Editing a minibinder against UPF0147 protein QT00_C0002G0402

The target was UPF0147 protein QT00_C0002G0402: MCMQLVNNMEMDEINRLLDEINEDRTVPRNIRNLVQEAKNNLNGKQELPVRINSAISILDEVSNDSNIPIYSRTQIWNIVSMLEVMNERAKV

The starting binder was: SSLVDEIIKVLERLAKMAKAAGNDDAAKKIEKLIEIIRNNPDDIDVLFDVASSVHRYTSGLGPSEEIIELRREFRSLVARAIIKLESQ

Backbone model:
């Protein structure tokens, strides 16, 4: 089974969701910058588990910030859940 | 399954911490999620929905190390449960 193709399709969806947050001007700029940093780490050159864990760390911190709108916070939690599944697949 | 039992144990601890913090509403909502998991232990969509709800209900409980570790443990357990169900 081609696990890399499945991960790429999930990665494309995650990147799209991150872009929606970055394009939302109701989200404060410092938060959009952190989301972009998470996206950059997720799509970087390191091994997949390192990229995923780096992105989760940033997004978890962002999700605790009281200034982010509820709908964006909910989307971040969905993204973290998707990343955790991808991370567990990488361990198998 | 042992994964579902572990998830429920972590949620019970989170509900207890929410009640101790004076957030009875969050505690009751987490207790409802426990019942949802018991009734739907093999439903991947339910597990994703529960995960999102738990993050929402526990985001205001503060930054104590116990809360941080319980939330991390919960995320890992749910992901493992989803992977196991996908492989069946």
């Amino acid at each position: 089974m081609c696990m890399q193709l499945v991960n790429n399709m999930e990665m494309d969806e995650i990147n799209r969701l991150l872009d929606e947050i970055n394009e939302d001007r109701t989200v404060p700029r410092n938060i959009r910058n952190l989301v972009q940093e998470a996206k950059n780490n997720l799509n970087g050159k390191q091994e997949l588990p390192v990229r995923i864990n780096s992105a989760i760390s940033i997004l978890d911190e962002v999700s605790n910030d009281s200034n982010i709108p509820i709908y964006s916070r909910t989307q971040i939690w969905n993204i973290v859940s998707m990343l955790e599944v991808m991370n567990e697949r990488a361990k198998v | 399954s042992s994964l579902v039992d572990e998830i429920i144990k972590v949620l019970e601890r989170l509900a207890k911490m929410a009640k101790a913090a004076g957030n009875d509403d969050a505690a009751k909502k987490i207790e409802k999620l426990i019942e949802i998991i018991r009734n739907n232990p093999d439903d991947i969509d339910v597990l994703f929905d529960v995960a999102s709800s738990v993050h929402r209900y526990t985001s205001g409980l503060g930054p104590s190390e116990e809360i941080i570790e319980l939330r991390r443990e919960f995320r890992s357990l749910v992901a493992r449960a989803i992977i196991k169900l996908e492989s069946q």

All structures and binding effects described here were predicted, not measured.

1. When R80F was applied to the starting binder, our first reference, predicted binding went down. In binder helix 4, R80 had rested against target E88, and the mutant could not be placed reliably. Losing a positive charge beside that acid was a plausible cause.

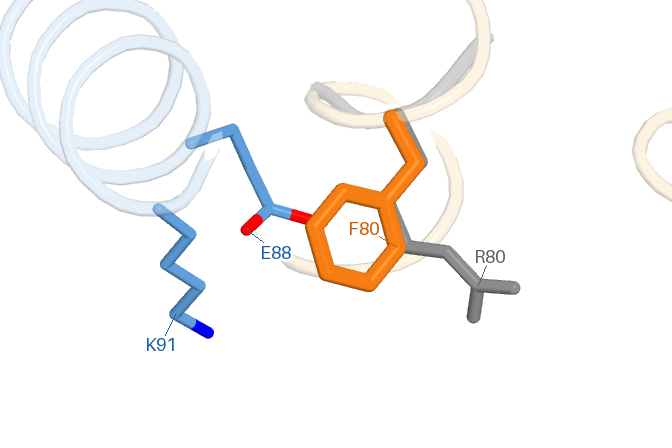
R80F overlaid on the reference pose near target E88 and K91, with the old side chain gray, the new one orange and target residues blue. Here and below, any dashes link polar atoms that lie close in one sampled model; a bond that most other predictions lack is treated as absent in the text.

2. With H55T, the binder was predicted to grip the target worse. H55, in helix 3, had lain against target W77. Branched threonine may have fitted that ring poorly, but there was no dependable pose to check.

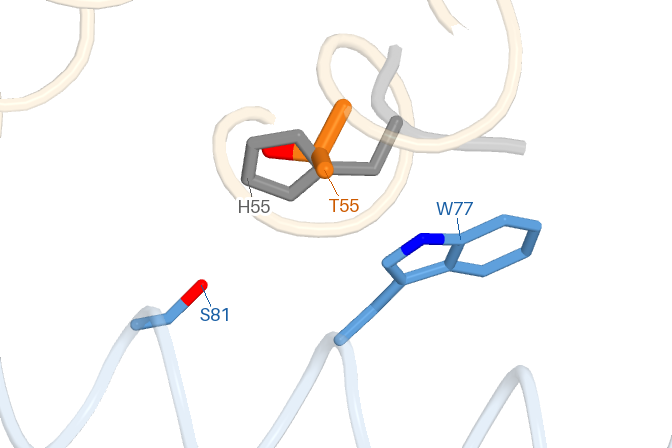
H55T beside target W77 and S81.

3. The A79H edit seemed to hurt modelled binding. The small helix 4 alanine had nestled among target E84, V85 and E88. The mutant's placement was uncertain, perhaps because a ring needed more room.

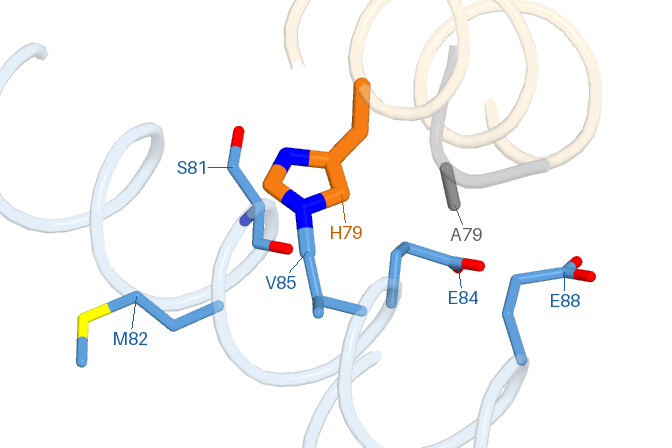
A79H near target E84, V85 and E88.

4. S76K together with A79H was predicted to weaken binding. In helix 4, S76 had only grazed target E88, while A79 had fitted against target E84, V85 and E88. No convincing pose emerged. Since A79H had already hurt alone, this said little about the lysine.

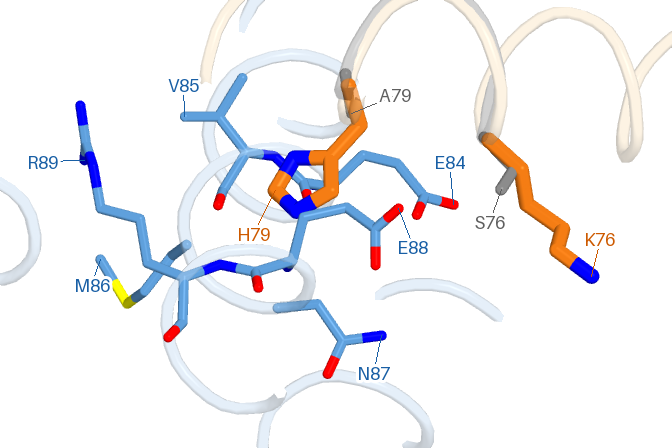
S76K and A79H overlaid on the reference pose near target E84, V85 and E88.

5. The model said A79E weakened the interface. Again the binder had no clear placement. Glutamate would have brought bulk and negative charge between target E84 and E88, so crowding and repulsion were both plausible. The starting design remained the reference.

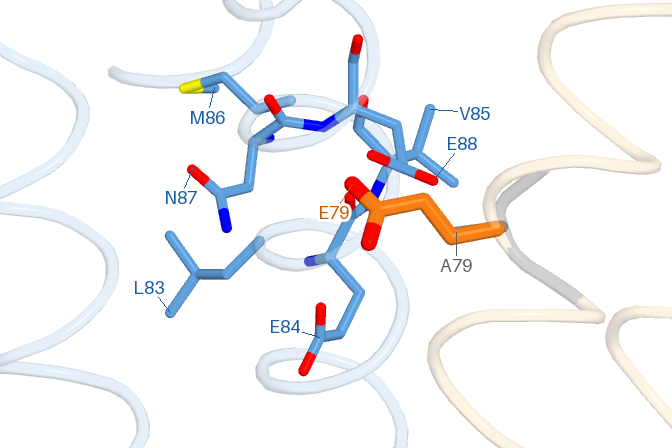
A79E overlaid on the reference pose near target E84, V85 and E88.

6. Upon S52V and H55G, the complex was predicted to form far more readily. In helix 3, V52 traded serine's hydrogen bond to target N78 for packing against target W77 and N78. G55 replaced histidine's packing with a backbone hydrogen bond to W77. Binder S59 also bonded to that tryptophan, binder R56 moved from it to target T74, and binder R71 gained a hydrogen bond to target N64. The helix apparently settled better around W77, though this mutant could not separate the edits. Both entered the new reference.

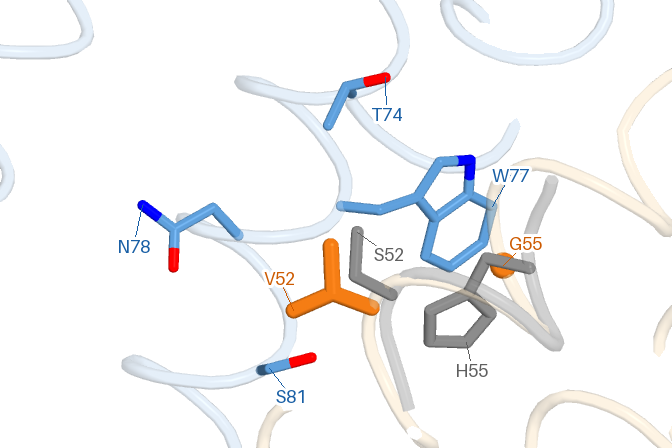
S52V and H55G near target T74, W77, N78 and S81.

7. When G55H was applied, computed binding went down. Histidine again leaned on target W77, replacing the backbone hydrogen bond, and binder R56, S59 and R71 lost their new contacts. This reversal showed that glycine itself contributed, probably by allowing a closer approach, and G55 stayed.

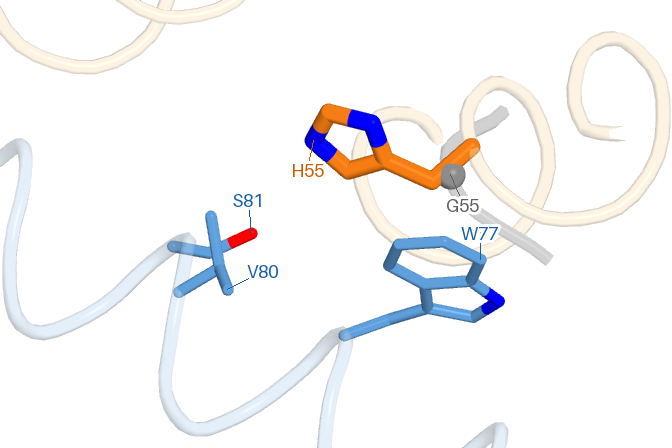
G55H beside target W77, V80 and S81.

8. With S76K, the binder was expected to grip the target far better. The helix 4 serine had made no lasting contact, and lysine only brushed target E84 and E88. However, binder R80 gained a salt bridge to E88 and binder S59 met target S63, while binder R71 lost its bond to target N64. Extra positive charge near an acidic patch may have mattered more than direct contact. This mutant became the reference.

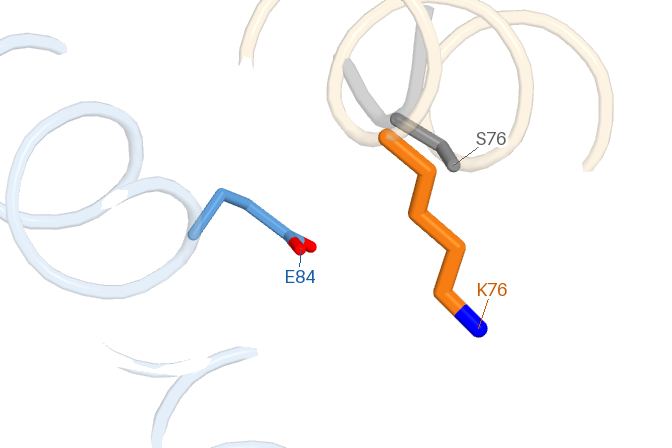
S76K beside target E84.

9. The F48Y and K76D pair seemed to hurt predicted binding badly. In helix 3, the ring at 48 kept target S81 but exchanged target M82 for V85. In helix 4, D76 put a negative charge near target E88, and binder V52, R56 and S59 lost packing. Repulsion was a reasonable suspect, although the two edits were not separated.

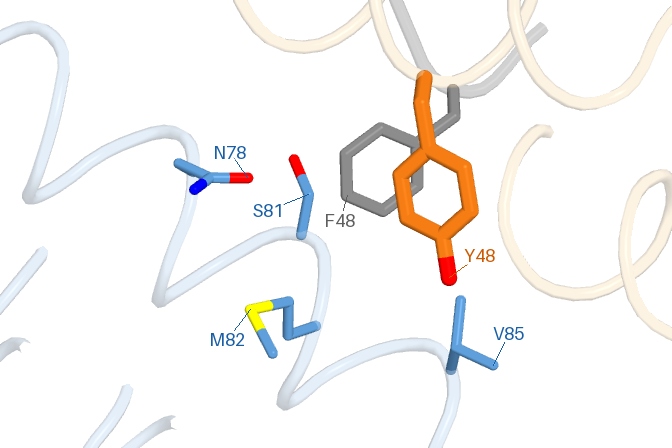
F48Y near target S81, M82 and V85.

10. I83L was predicted to weaken binding greatly. Both side chains packed from helix 4 against target E88 and R89, so the local contacts did not explain the drop. Farther away, binder R56 lost a hydrogen bond to target T74 and binder S59 left target S63, suggesting that altered branching shifted the fit.

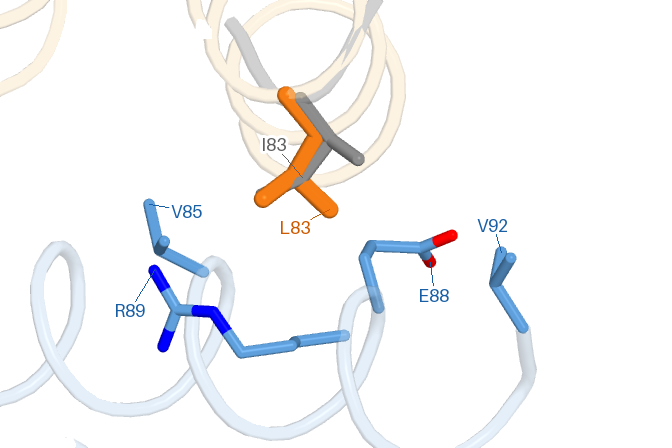
I83L near target V85, E88, R89 and V92.

11. The model said S59F strengthened the interface. The helix 3 serine had touched target S63 and hydrogen-bonded to target W77, whereas phenylalanine spread across target S63, I70, R73, T74 and W77. The backbone bond to W77 passed from binder G55 to A51, and binder F48 and P63 reached target V85 and S66, respectively. Covering this partly nonpolar surface probably outweighed the lost hydrogen bonds. S59F joined the reference.

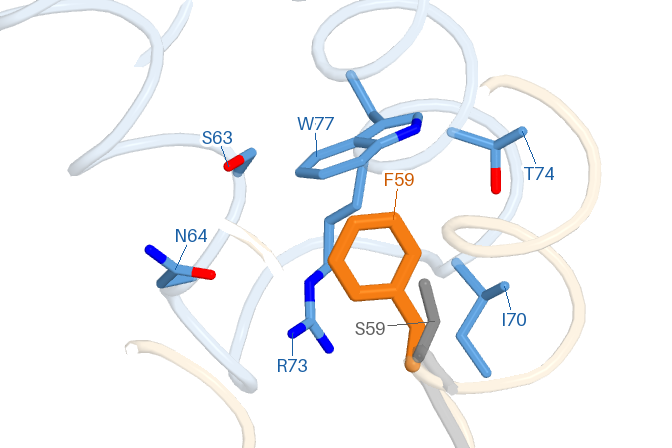
S59F near target S63, I70, R73, T74 and W77, with the old binder overlaid on the new pose.

12. Upon G55H and R75T, the modelled complex formed far less readily, with no trustworthy pose. From helix 4, R75 had made salt bridges to target D60 and E84 and lain along target W77, V80 and S81. Short, neutral threonine could hardly have done the same. Histidine also restored bulk where G55 had skimmed W77, so either edit could have contributed.

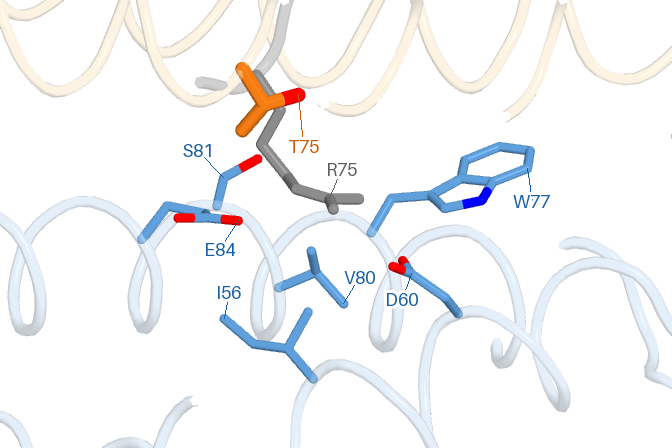
R75T among target D60, W77, V80, S81 and E84.

13. When F59H was applied, predicted binding fell sharply. Histidine kept target R73 and W77 but lost S63, I70 and T74. New contacts from binder R72, including a salt bridge to target E84, did not compensate. The site appeared to prefer the larger, less polar ring.

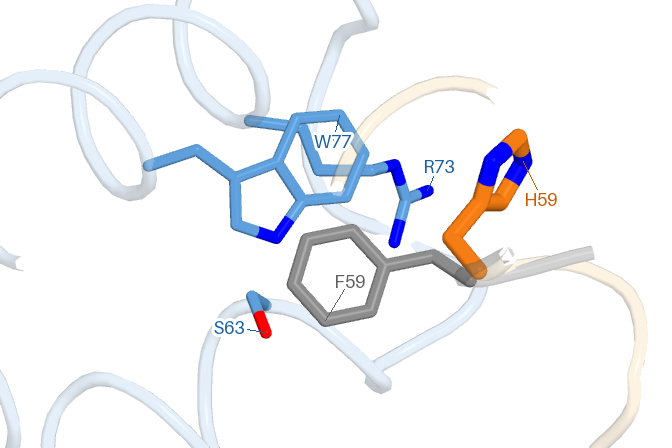
F59H near target S63, R73 and W77, with the old binder overlaid on the new pose.

14. With F74T, the binder was predicted to grip about the same. In helix 4, F74 had scarcely reached target W77, and threonine made no consistent contact. Some packing rearranged elsewhere, but this position seemed peripheral to the interface. The reference kept F74.

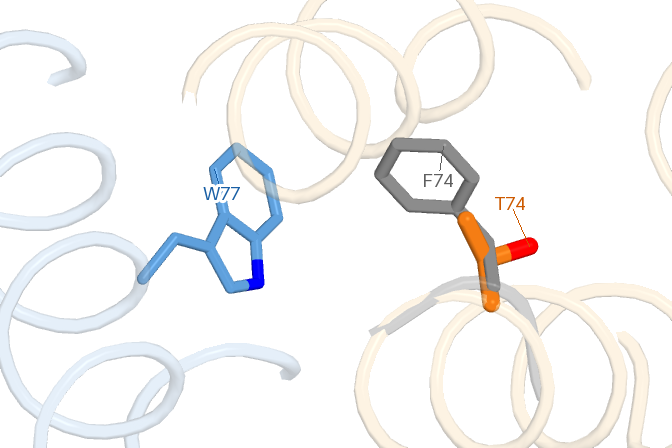
F74T beside target W77.

15. The I68K edit seemed to hurt computed binding severely. This helix 4 position exchanged packing against target N64 for a salt bridge to target E61. Meanwhile, binder A51 lost its bond to target W77, binder P63 left target S66, and binder F48 shifted from target V85 to N78. The new charge pair may have come at the expense of the wider fit.

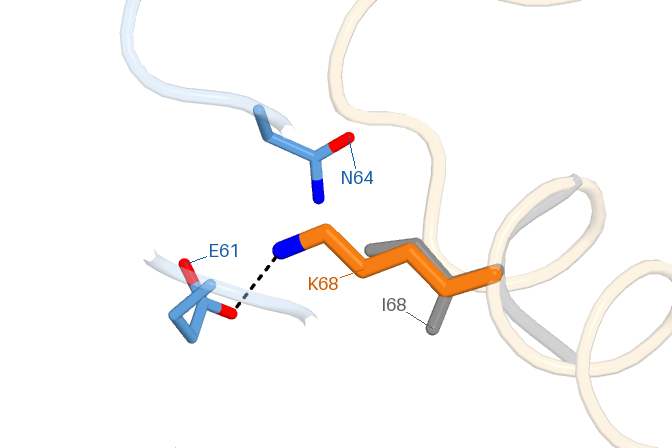
I68K near target E61 and N64, with the old binder overlaid on the new pose.

16. F48Y with I83V was predicted to leave binding essentially unchanged. In helix 3, Y48 kept target V85, lost target S81 and M82, and hydrogen-bonded to target E10. In helix 4, V83 preserved the packing against target E88 and R89, perhaps because valine branches like isoleucine. The edits could also have offset each other, and neither was kept.

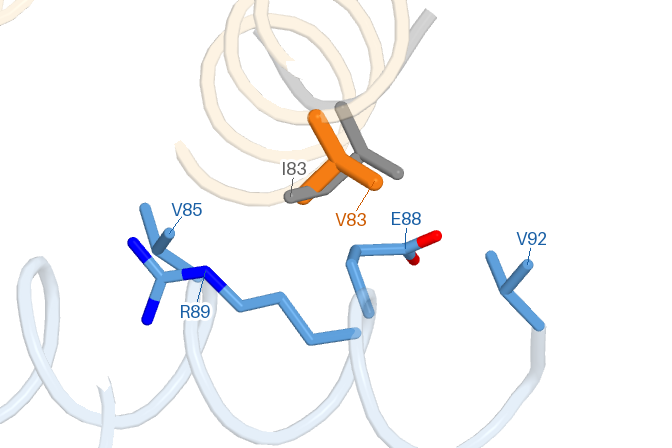
I83V near target V85, E88, R89 and V92.

The best design carried S52V, H55G, S59F and S76K, and was predicted to bind far better than the start: SSLVDEIIKVLERLAKMAKAAGNDDAAKKIEKLIEIIRNNPDDIDVLFDVAVSVGRYTFGLGPSEEIIELRREFRKLVARAIIKLESQ

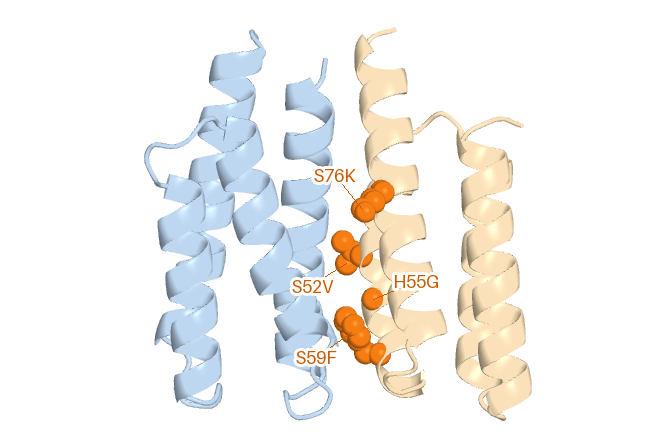
The final complex, with the target pale blue, the binder pale orange and side chains that differ from the start as orange spheres.

On binder helix 3, the predictions favored a close fit around target W77: glycine at 55, a large nonpolar ring at 59, and a backbone hydrogen bond from A51. Binder V52 and F48 added packing, though their separate contributions remained unresolved.

On helix 4, they favored positive side chains facing target D60, E61, E84 and E88, supplied by binder R72, R75, K76 and R80. They also favored a small alanine at 79, isoleucine at 68, and isoleucine or possibly valine at 83. They argued against bulk at 55 or 79, acids beside target E88, histidine at 59, leucine at 83, and trading the packing at 68 for a salt bridge.